Interviewer: What chemical problem does this site on a bacterial flavodoxin domain-containing protein pose?

Designer: A minibinder has to cover exposed hydrophobic side chains on a helix while also satisfying the polar backbone of nearby loops and the charges around them. All structures and outcomes here come from computation, with no experimental confirmation.

Interviewer: The target is: MRTVVIYKSKTGFTKKYAQWIAEELSADIFDISKVTINMVTAYDIIIYGGSLYAVGINGVGLITKNIDKLKDKKIVVFATGASPPRDSVISEVKGKNFTLDQQKYIKFFYLRGGFNYSKLNTFDKFLMTLLKWKIKNKKKEELTTDEIGMLAVYDKPVDFTRKKNIDEIITYVNSIMEKS

The starting binder is: DDDDDDDESSEEVEEELIEIMRAGHAAQDDDDDDDDGSGMSEEEAKALMVKLINDGNFNDEIFSYLIRFVFDAAS

The predicted pose of the binder on its target:
């Protein structure tokens, strides 16, 4: 079975996971900017990775808008985010990105990426600056865990990626290959 | 019971935040993330976000939700 890994990454954390997965599976790997749907349909197992933005998985339209062309394929999607993997976060992301019907065809995983302020676009830097301003006037004992976390990452990038975090994806894909 | 009233109010503000965030972010991104009415410029999205954060309906719970979304933007 031919396997492809496709990723969209702005801060590098999604790419890092995509590279680890492709190496472990001996799969072809592409940045989404180099891919058309016709290229994707040449593969049997499709692994798409995208970073989160406002619960959306960046670039996931490649899969969801073309799902009818991919229903005979094995589809894996992983999202990267800065938050710890919580069942509530995973369920929210899955529900916001995939219809119930699409979820029948898509195996979803959440992988913790990291945080790199220097890689934000100008709008996102503006938002983070605005939020930082709003919380600076709070007393330290009034700050939530999320507010404390946001203040802590301003100085340097934080990398939460771990190679072992791909193990669930690798195990799943290998189980598909063994059943065929 | 109580779920309908509370969930609907929270969802309305949350959806407005998501729309504004996506509009501002899309001005910087080539990806196909079109929402209906996506003619909003980056400057318009910034102004609306400032207004929303200063709105009397914007509370600490929604603020923490927005921080989570922005924090993920750098992931």
């Amino acid at each position: 079975m031919r396997t492809v890994v496709i990723y969209k990454s702005k801060t590098g954390f999604t790419k890092k996971y995509a590279q680890w997965i492709a190496e472990e599976l001996s799969a072809d790997i592409f940045d989404i900017s180099k891919v058309t749907i016709n290229m994707v349909t040449a593969y049997d197992i499709i692994i798409y990775g995208g970073s989160l933005y406002a619960v959306g998985i960046n670039g996931v339209g490649l899969i969801t808008k073309n799902i009818d062309k991919l229903k005979d394929k094995k589809i894996v999607v992983f999202a990267t985010g800065a938050s710890p993997p919580r069942d509530s976060v995973i369920s929210e992301v899955k529900g916001k990105n995939f219809t119930l019907d699409q979820q029948k065809y898509i195996k979803f995983f959440y992988l913790r990426g990291g945080f790199n302020y220097s890689k934000l676009n100008t709008f996102d830097k503006f938002l983070m600056t605005l939020l930082k301003w709003k919380i600076k006037n709070k007393k330290k004992e009034e700050l939530t865990t999320d507010e404390i976390g946001m203040l802590a990452v301003y100085d340097k990038p934080v990398d939460f990626t771990r190679k072992k975090n791909i193990d669930e994806i690798i195990t799943y894909v290998n189980s598909i290959m063994e059943k065929s | 019971d109580d779920d309908d009233d509370d969930d609907e109010s929270s969802e309305e503000v949350e959806e407005e935040l998501i729309e504004i965030m996506r509009a501002g972010h899309a001005a910087q991104d080539d990806d196909d993330d079109d929402d209906d009415g996506s003619g909003m410029s980056e400057e318009e999205a910034k102004a609306l976000m400032v207004k929303l954060i200063n709105d009397g309906n914007f509370n600490d719970e929604i603020f923490s939700y927005l921080i989570r979304f922005v924090f993920d933007a750098a992931s």

Each design alters the best binder so far, the parent. What do Glu15Asp and Phe71Met do?

Designer: They are predicted to stabilize the complex, and both carry forward. In helix 1, Asp15 forms a salt bridge to target Lys96, where Glu15 had no steady partner. In helix 3, Met71 keeps target Phe115 and trades Ala82 and Val153 for Met150. A flexible chain may suit that hydrophobic patch, though either substitution could be responsible.

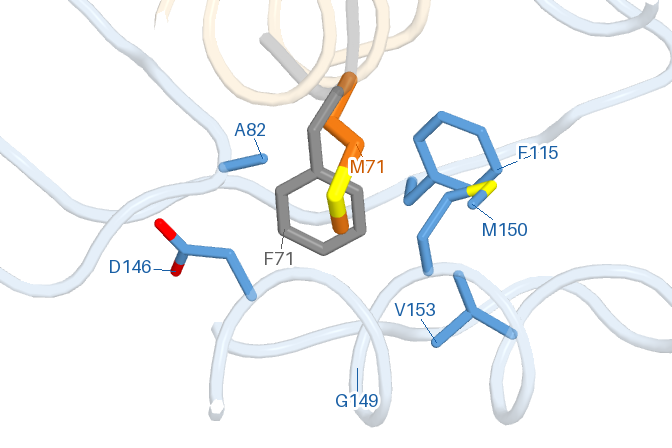
Phe71Met near target Phe115 and Met150, with the old side chain gray, the new one orange and target residues blue. Here and below, any dashes link polar atoms that lie close in one sampled model; some don't hold up in repeat predictions, and the text doesn't count them.

Interviewer: What about Phe58Val with Phe69Tyr?

Designer: This design is predicted to bind more weakly, so the parent stays. Loop residue 58 loses its contact with target Lys134, and residue 69 in helix 3 leaves target Ala54 and Val55 for Leu127. Helix 1 also loses hydrogen bonds, which new packing elsewhere apparently cannot offset.

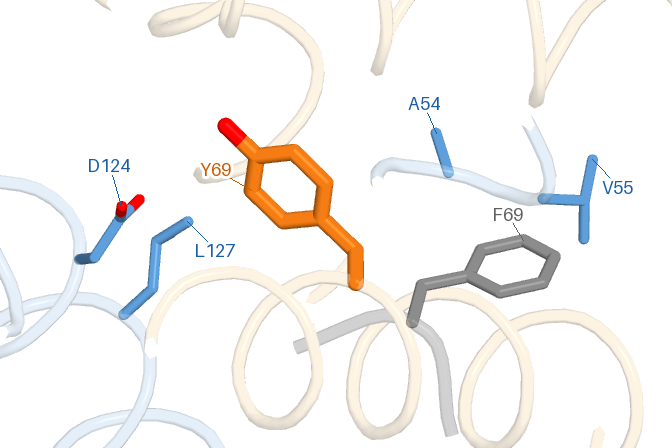
Phe69Tyr with target Ala54, Val55 and Leu127.

Interviewer: And Phe63Leu with Leu66Phe?

Designer: Much weaker binding is predicted, with no reliable arrangement of the complex. Both helix 3 residues rest against target Leu131 in the parent, and Phe63 also reaches Lys134, Ile135 and Glu147. Swapping them preserves composition, so the placement of bulk probably matters.

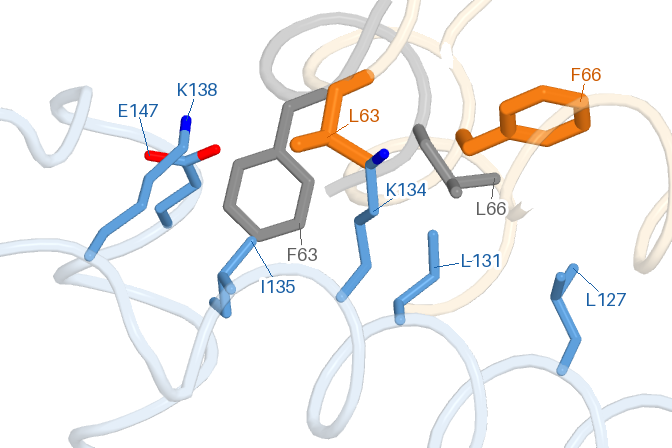
Phe63Leu and Leu66Phe around target Leu131, Lys134 and Ile135.

Interviewer: Suppose Phe63Leu comes with Asp72Glu instead.

Designer: That pair is predicted to destabilize the complex. The smaller Leu63 only grazes the target residues the ring covered. Nearby in helix 3, Glu72 still meets target Leu52 but lacks aspartate's hydrogen bond to the Ala82 backbone, perhaps because it is too long. Both substitutions are dropped.

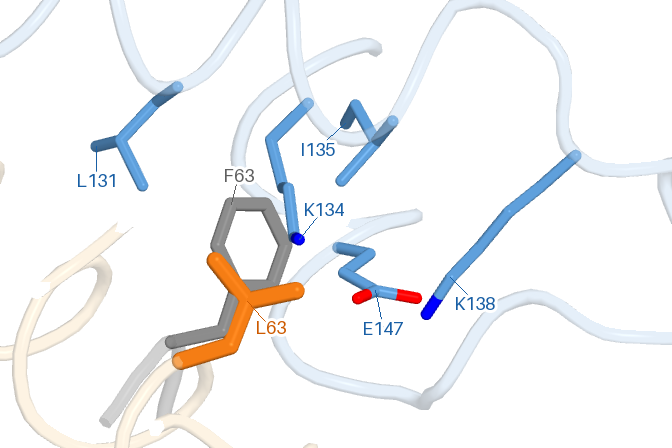
Phe63Leu beside target Leu131, Lys134, Ile135 and Glu147.

Interviewer: How do Gly24Leu, His25Val and Met49Trp fare?

Designer: They are predicted to destabilize the complex greatly, leaving its geometry uncertain. In helix 1, His25 lies against target Tyr53 and hydrogen-bonds to Asn121 and Asp124, bonds a valine side chain cannot make. Added bulk at Gly24, near target Phe123, or at Met49, in helix 2 against target Leu127, might also crowd the interface.

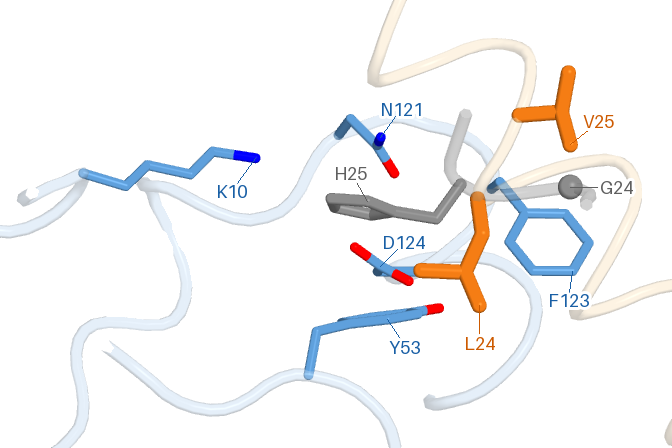
His25Val and Gly24Leu laid onto the parent's pose, near target Tyr53, Asn121, Phe123 and Asp124.

Interviewer: What follows from Asp15Asn, Gln28Asn and Arg68Ala?

Designer: The prediction is far weaker binding, without a trustworthy pose. Gone are the charges through which Asp15 pairs with target Lys96, and Arg68 in helix 3 with target Glu92. Shortening Gln28 in helix 1 may also put its hydrogen-bond partner, target Thr122, out of reach.

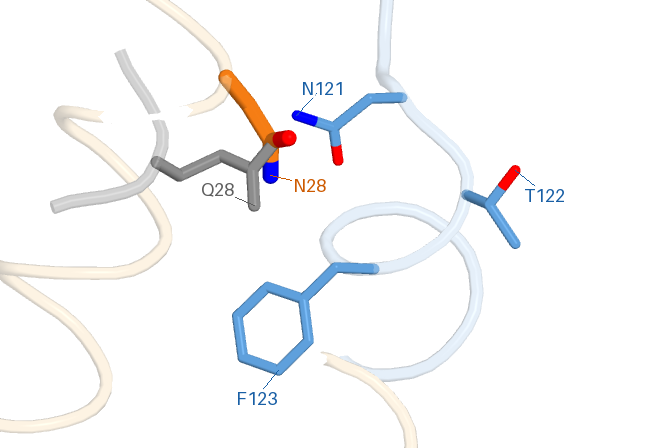
Gln28Asn with target Asn121, Thr122 and Phe123.

Interviewer: Consider Glu14Asp, Phe63Tyr and Met71Tyr.

Designer: This design is predicted to bind much more weakly and cannot be placed with confidence. Asp14 retains the negative charge that sits near target Glu92 in the parent. The tyrosines bring hydroxyls to largely hydrophobic contacts, with target Leu131 and Ile135 for residue 63, and Phe115 and Met150 for residue 71. Burying those groups could be costly.

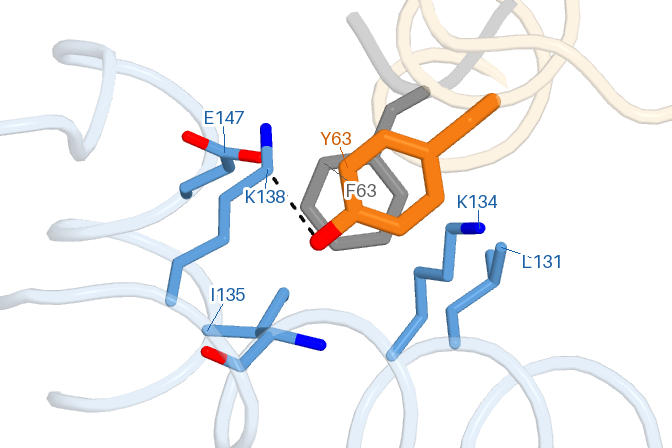
Phe63Tyr among target Leu131, Lys134, Ile135 and Glu147.

Interviewer: And Phe63Tyr alongside Glu42Gln and Val70Gly?

Designer: A large destabilization is predicted, again with no dependable pose. Glycine removes Val70's packing against target Leu127, Met128 and Leu131, and may loosen helix 3. Glu42, in helix 2, hydrogen-bonds to target Thr122 and the Phe123 backbone, which neutral glutamine may do less well. Tyr63's own share remains unknown.

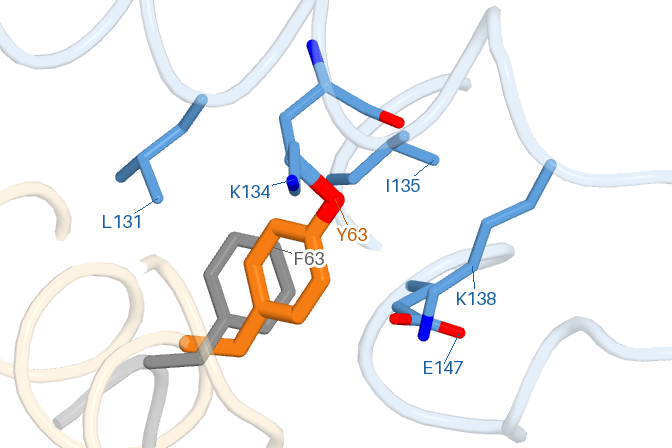
Phe63Tyr with target Leu131, Ile135 and Lys138.

Interviewer: What happens with His25Arg, Asp29Glu and Ser75Asn?

Designer: The design is predicted to bind more weakly, and the parent stands. Arg25 stays against target Tyr53 but exchanges hydrogen bonds with Asn121 and Asp124 for one with Asn58. Loop residue Glu29 bonds to target Asn121, and terminal Asn75 adds bonds to target Thr80 and the Gly114 backbone. These gains may not repay losing histidine's fit, but the contacts do not settle it.

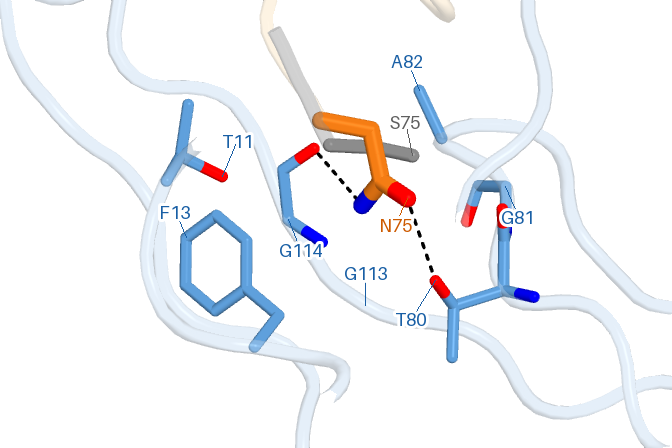
Ser75Asn near target Thr11, Thr80, Gly81 and Gly114.

Interviewer: How about Glu14Phe, Ile18Val and Ala74Ser?

Designer: Tighter binding is predicted, and this becomes the parent. Phe14 only brushes target Lys96, but the like-charge pairing with Glu92 disappears. Val18, also in helix 1, gives up target Val55 and just grazes Ala54. At the end of helix 3, Ser74 sheds packing on target Phe115 and Leu120, bonds to Thr11 through its backbone, and still bonds to the Asn116 backbone. Reduced repulsion or a better polar fit could explain the gain, which comes despite losing Asp15's salt bridge.

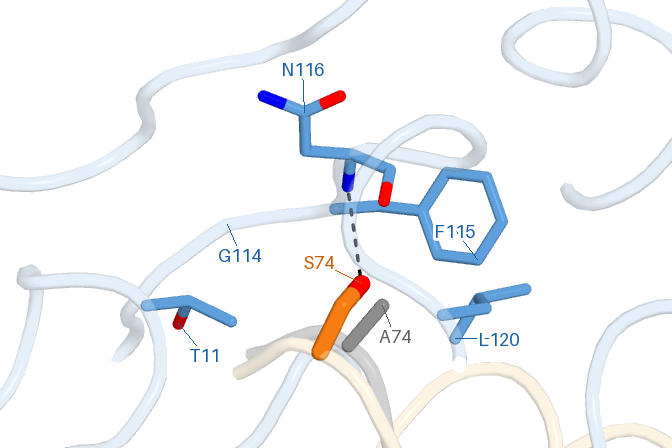
Ala74Ser with target Thr11, Phe115, Asn116 and Leu120.

Interviewer: What do Phe14Met, Asp29Gly and Ala73Val give?

Designer: Predicted binding is much weaker. Met14 remains peripheral, while Gly29 forfeits the parent's salt bridge to target Lys10. In helix 3, Val73 adds target Leu120 to alanine's contacts with Tyr53 and Asp124, and binder Ser75 loses a backbone bond to target Thr80. The branched valine may be displacing the binder's tip.

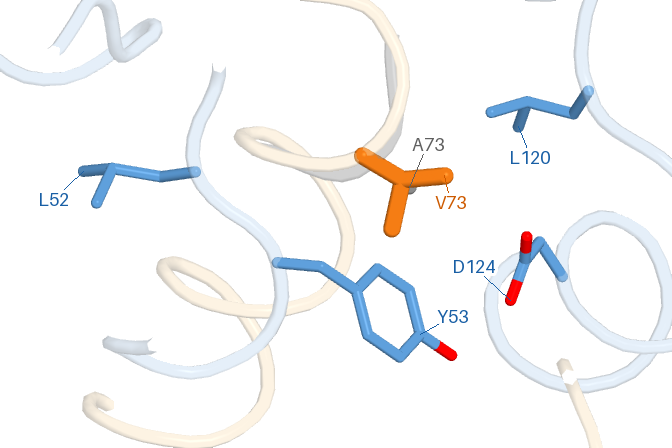
Ala73Val beside target Tyr53, Leu120 and Asp124.

Interviewer: And Phe14Tyr with Met21Lys?

Designer: They are predicted to destabilize the complex severely, and no convincing pose emerges. Met21, in helix 1, nestles against target Tyr53, Ala54 and Leu127. Putting a charge in that nonpolar setting seems a likelier cause than adding a hydroxyl to peripheral residue 14.

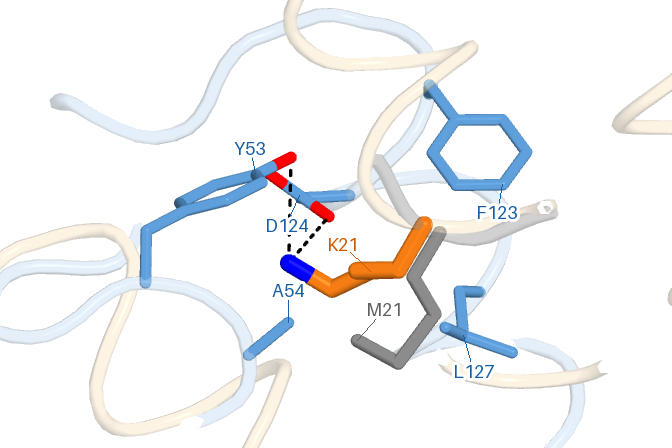
Met21Lys near target Tyr53, Ala54 and Leu127.

Interviewer: Take Met21Leu, Ala45Val and Ala73Pro.

Designer: Binding is predicted to be far weaker, with the placement unresolved. Leu21 stays hydrophobic but is branched, and Val45 adds bulk where helix 2 meets target Phe123. Proline lacks a backbone NH and may distort helix 3 beside target Tyr53 and Asp124. Any of them could contribute.

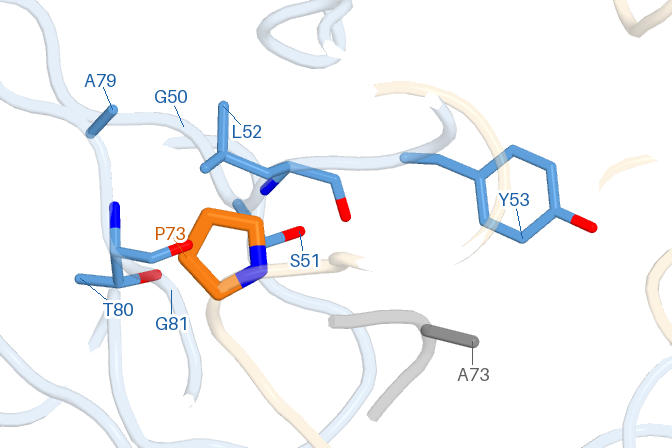
Ala73Pro laid onto the parent's pose, near target Ser51, Leu52 and Tyr53.

Interviewer: What about Lys46Met and Ser74Ala?

Designer: The complex is predicted to be greatly destabilized, with no clear binding mode. Lys46, in helix 2, lies along target Phe123 and Phe126, packing that methionine might be expected to preserve. Ala74 removes the hydroxyl beside target Asn116, yet earlier parents accommodate alanine there, so the contacts do not explain so large a loss.

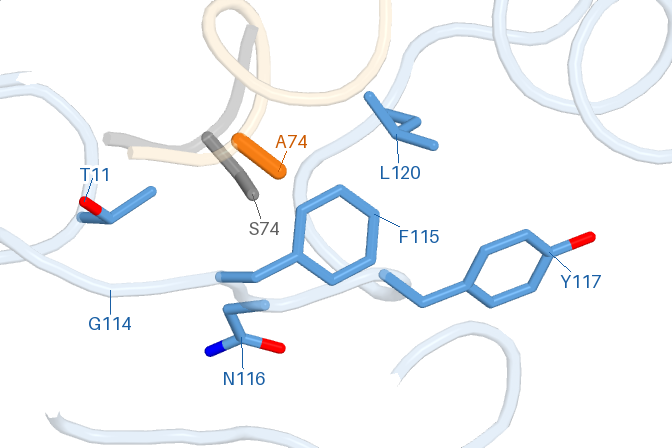
Ser74Ala with target Thr11, Phe115 and Asn116.

Interviewer: And Gln28Asp with Ser75Gln?

Designer: This pair is predicted to bind far more weakly and yields no credible pose. Asp28 is shorter than the glutamine that reaches target Asn121 and Thr122, and adds a charge. Gln75 may be too large for serine's place against target Gly81 and the Thr80 backbone.

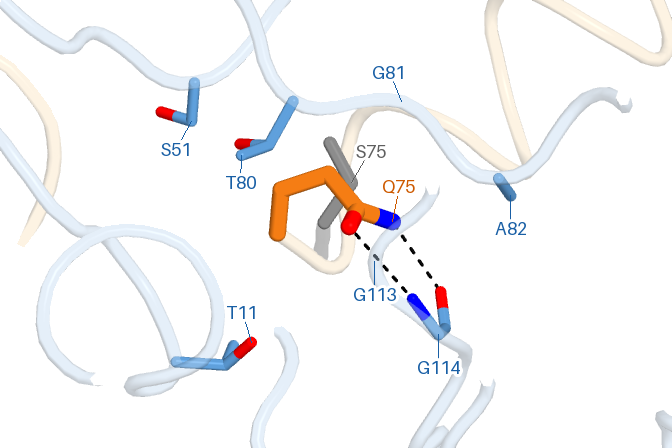
Ser75Gln near target Thr11, Thr80 and Gly81.

Interviewer: Which design comes out best overall?

Designer: The one combining Glu15Asp and Phe71Met with Glu14Phe, Ile18Val and Ala74Ser. It is predicted to bind much more tightly than the start, with a confidently modelled interface.

Its sequence is: DDDDDDDESSEEVFDELVEIMRAGHAAQDDDDDDDDGSGMSEEEAKALMVKLINDGNFNDEIFSYLIRFVMDASS

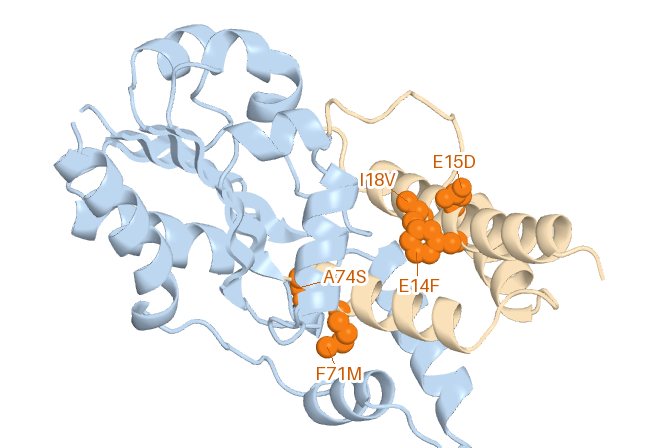
The whole final complex, with the target pale blue, the binder pale orange and side chains that differ from the start as orange spheres.

Interviewer: What does this target want from a binder?

Designer: The predictions favor a hydrophobic face on binder helix 3. Phe63, Leu66, Ile67 and Val70 surround target Leu131, while flexible Met71 meets target Phe115 and Met150. Binder Met21 and Phe69 cover the target loop around Ala54, and helix 2 lies along target Phe123, Phe126 and Leu127.

Around that face, they favor polar groups of suitable reach: His25 for target Asn121 and Asp124, Gln28 and Glu42 for target Thr122, Asp29 for target Lys10, Arg68 for target Glu92, and Asp72 for the target's Ala82 backbone. The binder's tip appears to suit small residues, namely Ala73, Ser74 and Ser75.

They disfavor replacing Phe63 or Met21, enlarging residues 73 or 75, shortening Gln28, and possibly placing an acid near target Glu92. Since every design changes several residues together, each preference is an inference.